# Editing a nanobody against a Micrococcales CAP domain

The starting design is a nanobody modelled against a CAP domain-containing protein from Micrococcales. Structures and binding outcomes alike are predictions, with no experimental affinity data behind them.

Target sequence: MLEPTDPARYAALVVSETNELRAGTDSPELTTDVCATEAATARAEQLVGRSELDHAPLDDVIASCAPPGGTAAENLSRAAASPAQVVEAWDGSPGHRANLLDPALTRVGVGCVVDTTTGPEQMLCSQVFLG

Starting nanobody: QVQLQESGGGLVQAGGSLRLSCAASGRTDSIRVMGWFRKAPGKEREFVAAIFLSTGVTYYADSVKGRFAFSRDNAKNTVYLQMNSLKPEDTAVYYCVASNSDKYRIRKPDFYDYWGQGTQVTVSS

The predicted pose of the binder on its target:
């Protein structure tokens, strides 16, 4: 079930759920980063209506956001699901889980947009990590 | 496949300078990041520097910031590491590295698909 329907509230809950997961590990809490959030929002908007959620190269994000470790990663989701279900699904996927829990990643931004182009409303989110 | 060929290593006194070169050949159009790692006896491989080829953005290990400078030849496929104010602690085999991965973990050895043979740098006190 898509809840909440407000993309900004949804994105904030994705960050919260990610940090709850990390709190159960040795990885530090992620801090919200304005640059990463803007990049993630632009990514989500670019992906609306596409048949596949392809990752873009993060070279430009690294150049723009200047993470101190030169490290960046992205998780993508498009689903009629809650923020908790999105993070749970990522956690069950080895590649996505690796990003969620990587201690070298220290900052995060999530951007979401409602995607109505494929029938029922779905929330399309990009989660951008920096470190 | 990509081949990396380092040159420029040698023996230098502390406080001196060396310039390492790395020429890339083969299927170089897919390379996203080039860089340098080093291995000293008794230590694990250590990140030194990297450059993102599409943007020119560079990163350095804290231990070399301000002393080492990464650059590119405008004729493409060659990168350089200018090493100034060298210390005995910089003694190591230096490896040119390259990656075509978009999973940017530039400080980890496993990120790099291609490794040169290494060139020895020895800094005497």
């Amino acid at each position: 079930m898509l809840e909440p329907t407000d993309p900004a509230r949804y994105a904030a809950l994705v960050v919260s759920e990610t940090n709850e997961l990390r709190a159960g590990t040795d990885s530090p809490e992620l801090t919200t980063d304005v640059c990463a959030t803007e990049a993630a929002t632009a990514r989500a908007e670019q992906l609306v209506g596409r048949s596949e959620l392809d990752h873009a190269p993060l070279d430009d994000v690294i150049a723009s956001c200047a993470p101190p470790g030169g490290t960046a990663a992205e998780n993508l989701s498009r689903a009629a699901a809650s923020p908790a279900q999105v993070v749970e699904a990522w956690d069950g996927s080895p590649g996505h889980r690796a990003n969620l829990l990587d201690p070298a990643l220290t900052r995060v931004g999530v951007g979401c947009v409602v995607d109505t182009t494929t029938g029922p409303e779905q929330m399309l989110c990009s989660q951008v990590f920096l470190g | 496949q990509v081949q990396l060929q380092e040159s420029g290593g040698g023996l230098v006194q502390a406080g001196g300078s060396l310039r390492l070169s790395c020429a890339a050949s083969g299927r170089t159009d897919s390379i996203r990041v080039m860089g340098w790692f080093r291995k000293a006896p008794g230590k694990e491989r250590e990140f030194v520097a990297a450059i993102f080829l599409s943007t020119g953005v560079t990163y350095y290990a804290d231990s070399v910031k301000g002393r080492f400078a990464f650059s590119r030849d405008n004729a493409k496929n060659t990168v350089y590491l200018q090493m100034n104010s060298l210390k005995p602690e910089d003694t190591a085999v230096y490896y040119c590295v390259a990656s075509n991965s978009d999973k940017y973990r530039i400080r980890k050895p496993d990120f790099y698909d291609y490794w040169g043979q290494g060139t020895q740098v020895t800094v005497s006190s």

Numbering is sequential along each chain, not by an antibody scheme. The nanobody's CDR2 lies against the target's helix at Asp59, Ile62 and Ala63, and the loop from Pro67 to Gly70. CDR3 shares that surface and extends to the target's Leu58, Ala72, Asn99 and Asp102. Each edit is made to the binder's best version so far, the working design, and compared with it.

## Glycine in place of Tyr59

The binder's Tyr59, in CDR2, rests against target Ile62 and the Pro67–Gly70 loop, hydrogen bonding to the Pro67 backbone. Glycine here is predicted to weaken binding greatly. The model cannot place the variant reliably, probably because both the ring's broad surface and its hydroxyl are gone.

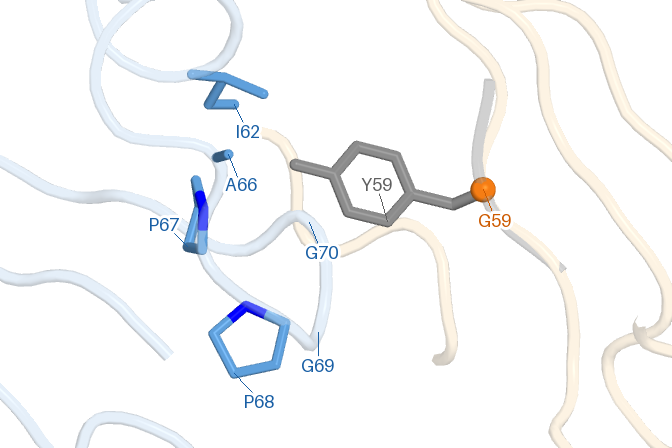
Glycine in place of Tyr59, overlaid on the earlier pose near target Ile62 and Ala66–Gly70, with the old side chain gray, the new residue orange and the target blue. In every panel, a dashed line is a polar contact in that particular model; the text follows the consensus of the predictions, so the two can differ.

## Leucine in place of Ile106

In CDR3, Ile106 touches target Gly70. With leucine, the design is far less likely to bind, by the model. No dependable pose emerges, and the original contact does little to explain such a response to a shifted methyl group.

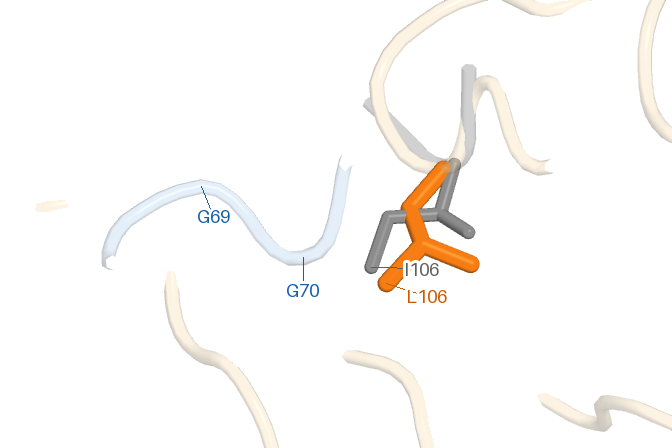
Leucine in place of Ile106, beside target Gly69 and Gly70.

## Valine in place of Thr55

Thr55 of CDR2 meets Ala63 on the target's helix. The predicted effect of valine is positive, and this becomes the working design. Val55 touches both Ala63 and Asp59, while target Ile62 gains contact with the binder's Val57 and loses it with Tyr59. Exchanging a hydroxyl for a methyl plausibly suits this small nonpolar patch.

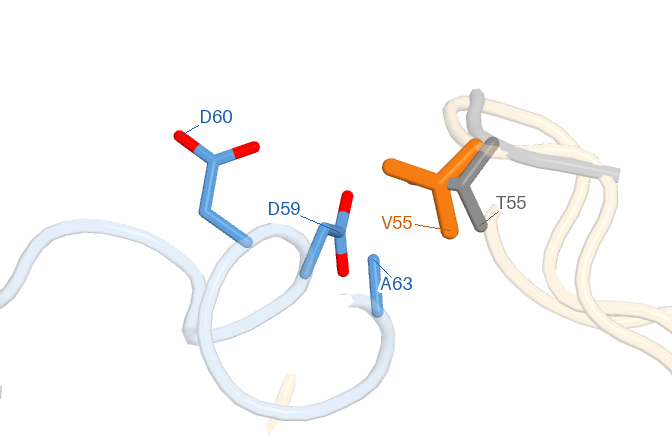
Valine in place of Thr55, with target Asp59, Asp60 and Ala63.

## Tryptophan in place of Phe52

Phe52 of CDR2 now sits against target Ile62 and Gly70. Tryptophan is predicted to be harmful. It keeps only Ile62, and the binder's Val57 and Tyr104 both lose that residue. The larger ring may displace its neighbours, outweighing gains such as a salt bridge from binder Arg32 to target Asp59.

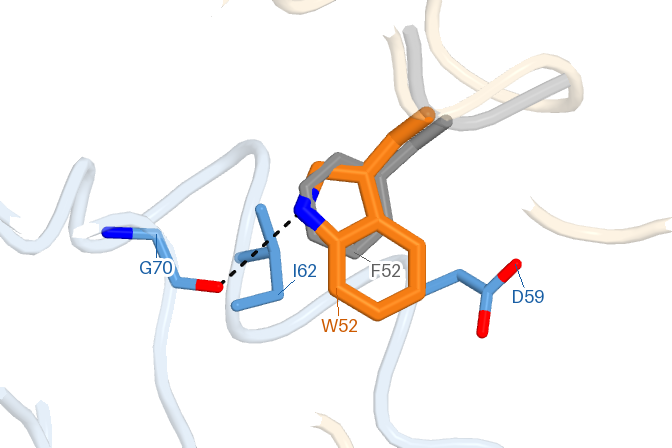
Tryptophan in place of Phe52, near target Asp59, Ile62 and Gly70.

## Lysine in place of Asp102

The binder's Asp102, in CDR3, has no lasting contact with the target. The lysine variant is predicted to bind more weakly. It does hydrogen bond to the backbone of target His55, so the contacts leave the decline unexplained.

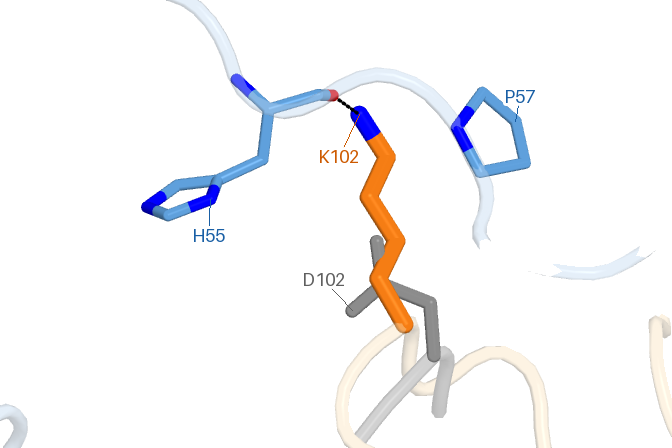
Lysine in place of binder Asp102, near target His55 and Pro57.

## Asparagine in place of Tyr104

Tyr104 of CDR3 covers target Leu58, Asp59 and Ile62, hydrogen bonds to Asp59, and pairs backbone to backbone with Ala72. Asparagine is predicted to weaken binding. It merely touches Ala72, and although binder Arg32 gains a salt bridge to Asp59, the short amide seems unable to replace the ring's packing and reach.

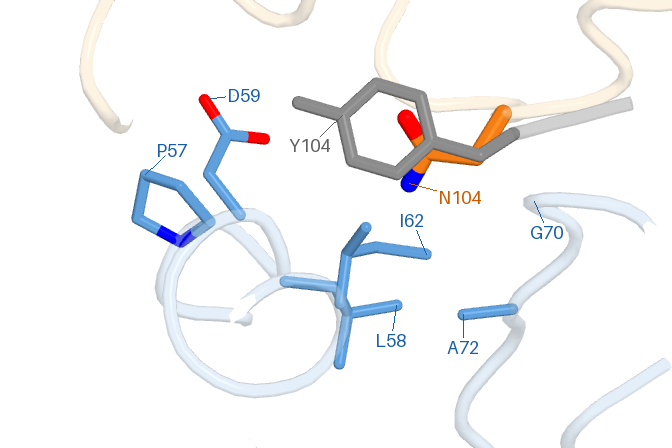
Asparagine in place of Tyr104, among target Pro57–Asp59, Ile62, Gly70 and Ala72.

## Methionine in place of Tyr59

In the working design, Tyr59 lies along the target's Pro67–Gly70 loop and bonds to the Pro67 backbone. For methionine, the predicted effect is strongly negative. The complex has no trustworthy arrangement, suggesting that flexible hydrophobic bulk cannot stand in for a flat ring and hydroxyl.

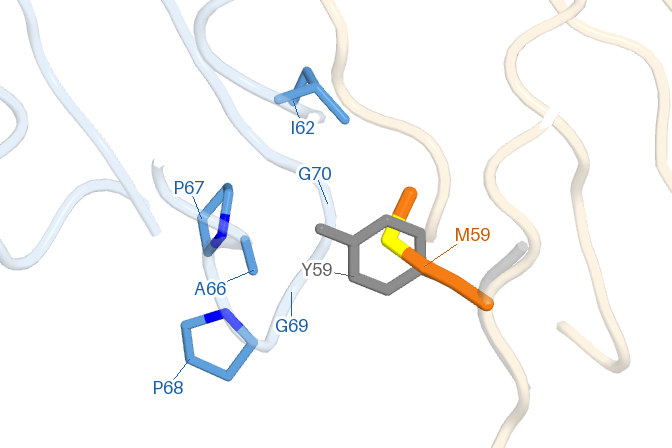
Methionine in place of Tyr59, overlaid on the earlier pose by target Ile62 and Ala66–Gly70.

## Asparagine in place of Tyr59

Asparagine replaces the same tyrosine, hydrogen-bond partner of target Pro67. This design is much less likely to bind, by the model, and its position is uncertain. An amide can donate a hydrogen bond, but this one is probably too short to reach the loop.

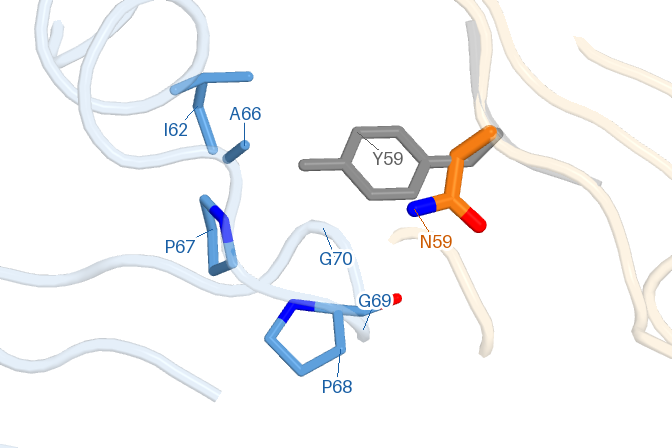
Asparagine in place of Tyr59, overlaid on the earlier pose beside target Ile62 and Ala66–Gly70.

## Isoleucine in place of Phe52

Isoleucine takes over from the ring that touches target Ile62 and Gly70. The edit is predicted to be harmless, though no improvement, so Phe52 stays. Ile52 keeps both contacts, implying that aromaticity is dispensable here. Elsewhere, gains and losses may cancel: target Asp59, for instance, loses binder Ser54 and Val55 but gains Arg32.

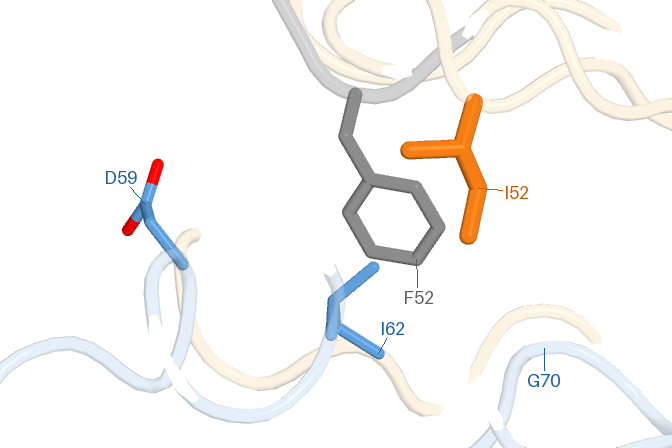
Isoleucine in place of Phe52, with target Asp59, Ile62 and Gly70.

## Arginine in place of Phe52

Arginine brings a charge to where Phe52 meets target Ile62 and Gly70. It is predicted to be very harmful. The model finds no convincing pose, perhaps because burying a long, charged side chain against Ile62 is costly.

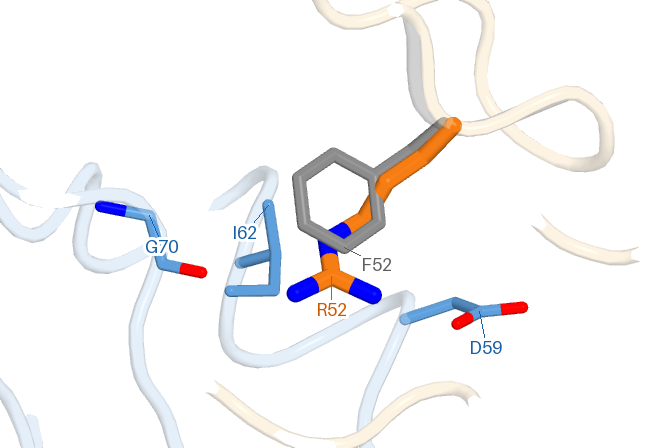
Arginine in place of Phe52, overlaid on the earlier pose near target Asp59, Ile62 and Gly70.

## Aspartate in place of Arg105

Arg105 of CDR3 hydrogen bonds to target Asn99 and forms a salt bridge with target Asp102. With aspartate, the design is predicted to bind far more weakly. Both interactions vanish; Asp105 touches target Thr71 and sits near the target's Asp102, so attraction likely turns into repulsion.

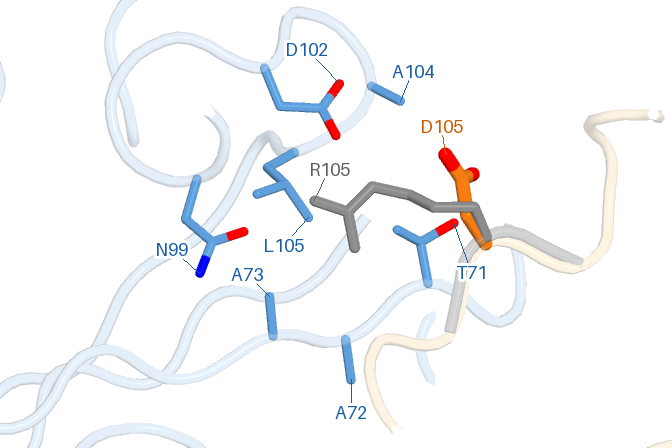
Aspartate in place of Arg105, near target Thr71–Ala73, Asn99 and Asp102.

## Histidine in place of Tyr59

Histidine puts a different aromatic ring where Tyr59 lines the target's Pro67–Gly70 loop. This is predicted to weaken binding sharply, leaving no reliable pose. The smaller ring presumably cannot both cover the loop and reach the Pro67 backbone.

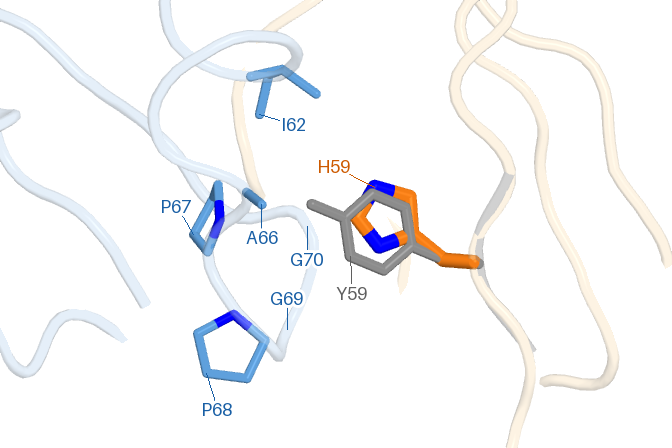
Histidine in place of Tyr59, overlaid on the earlier pose at target Ile62 and Ala66–Gly70.

## Glutamine in place of Lys103

Lys103 of CDR3 only grazes target Ala72. With glutamine, the design is more likely to bind, by the model, and the edit joins Val55 in the working design. Gln103 rests against target Ala73 and hydrogen bonds to the Glu74 backbone. A neutral amide, able to donate and accept hydrogen bonds, probably suits this strand better than a charged amine.

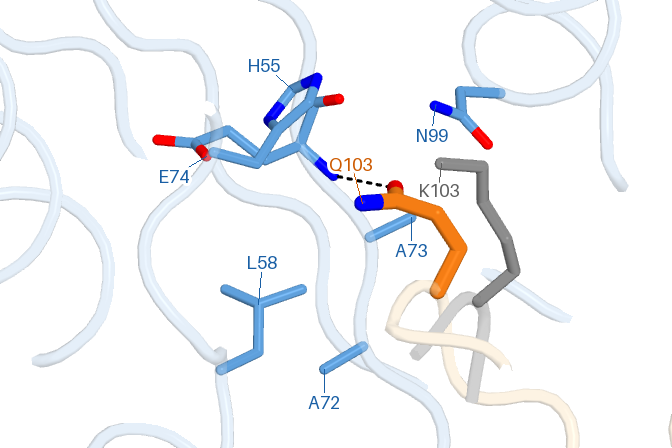
Glutamine in place of Lys103, among target His55, Leu58, Ala72–Glu74 and Asn99.

## Alanine in place of Tyr59

Tyr59 still contacts the target's Pro67–Gly70 loop and bonds to its backbone. Alanine's predicted effect is severely negative. No credible complex results, as might be expected when a methyl group offers neither the ring's surface nor its hydrogen bond.

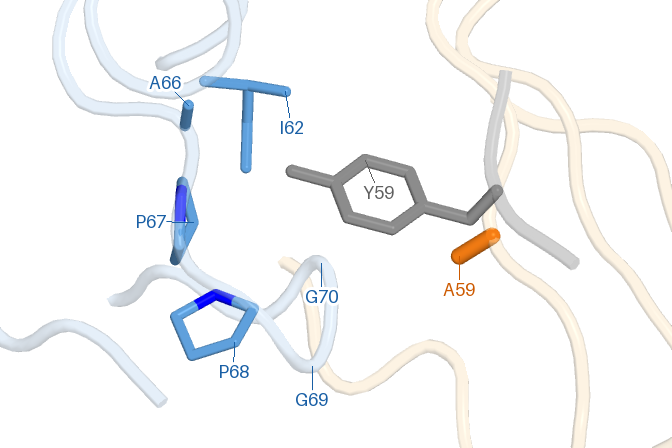
Alanine in place of Tyr59, overlaid on the earlier pose near target Ile62 and Ala66–Gly70.

## Leucine in place of Ile106, with Val55 and Gln103

Ile106 now touches target Gly69 as well as Gly70. This time leucine is predicted to leave binding about the same, and isoleucine stays. Leu106 retains only Gly70. The added Val55 and Gln103 may make the interface more forgiving than it was at the start, though the contacts do not settle this.

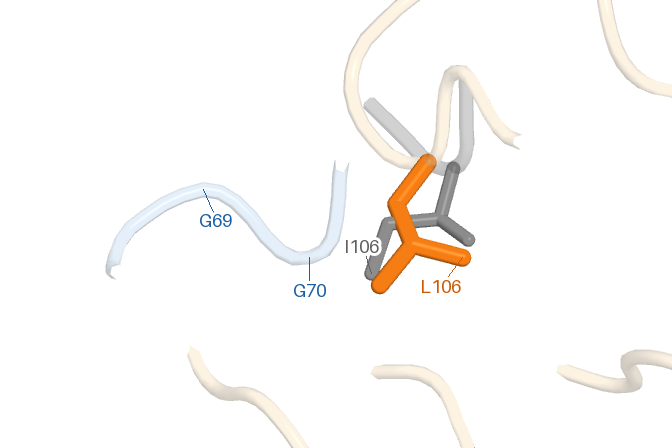
Leucine in place of Ile106, next to target Gly69 and Gly70.

## Glutamate in place of Ile106

Glutamate replaces the isoleucine lying over target Gly69 and Gly70. The variant is predicted to bind much more weakly, and the model cannot settle on a placement. These glycines offer no positive charge, so a carboxylate probably gives up water for little return.

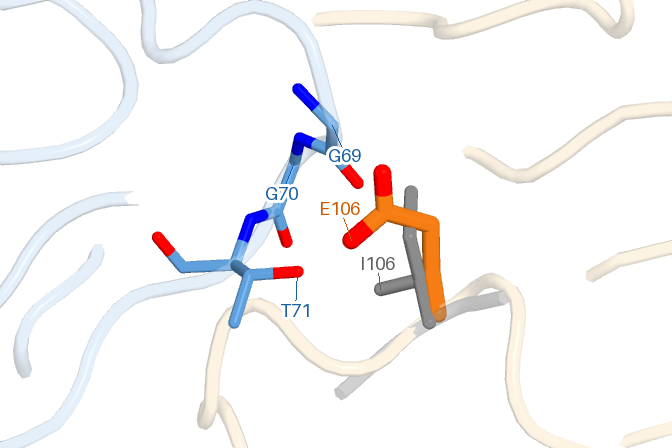
Glutamate in place of Ile106, overlaid on the earlier pose by target Gly69–Thr71.

## Isoleucine in place of Asp102

The binder's Asp102 now just brushes target His55 and Leu58. Isoleucine is predicted to strengthen binding and enters the working design. Ile102 nestles against target His55 and Pro57 and forms a backbone hydrogen bond with Leu58. Binder Gln103 also reaches Leu58, and Arg32 forms a salt bridge with target Asp59. Given the lysine result, these rings seem to prefer a nonpolar neighbour to either charge.

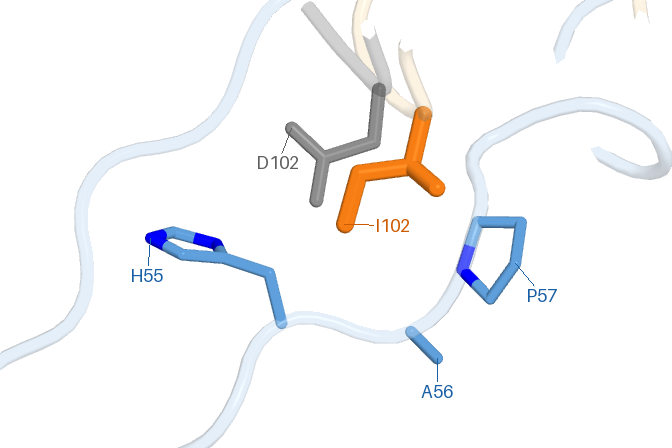
Isoleucine in place of binder Asp102, beside target His55, Ala56 and Pro57.

## The resulting design

The best design carries Val55, Ile102 and Gln103. It is predicted to bind far more tightly than the start, and its interface is modelled with confidence.

Final nanobody: QVQLQESGGGLVQAGGSLRLSCAASGRTDSIRVMGWFRKAPGKEREFVAAIFLSVGVTYYADSVKGRFAFSRDNAKNTVYLQMNSLKPEDTAVYYCVASNSIQYRIRKPDFYDYWGQGTQVTVSS

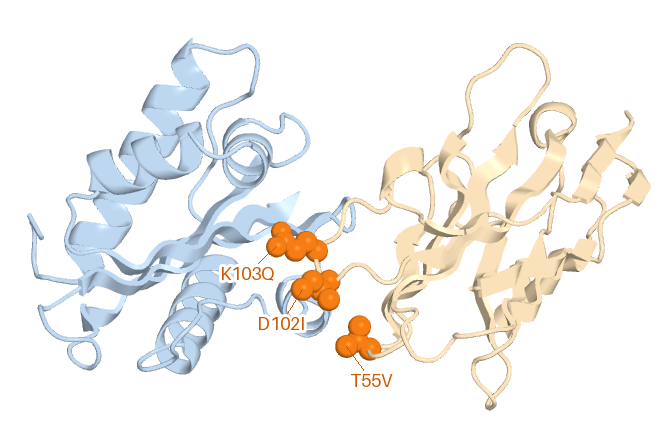
The whole final complex, with the target pale blue, the binder pale orange and the side chains that differ from the start as orange spheres.

## What this target wants from a binder

The predictions favor keeping the binder's Tyr59 against the target's Pro67–Gly70 loop, Tyr104 across target Leu58, Asp59 and Ile62, and Arg105 beside target Asn99 and Asp102. Every replacement tried for Tyr59 carries a large predicted cost.

Around these anchors, the model prefers moderately sized nonpolar side chains: phenylalanine or isoleucine at binder position 52, valine at 55, and isoleucine at 102 and 106. Leucine at 106 is tolerated in only one of the backgrounds tried. At 103, it favors a neutral amide that can bond to the target's strand backbone.

By the same predictions, avoid shrinking either tyrosine, placing tryptophan or arginine at binder position 52, putting lysine at 102, or introducing acidic side chains at 105 or 106.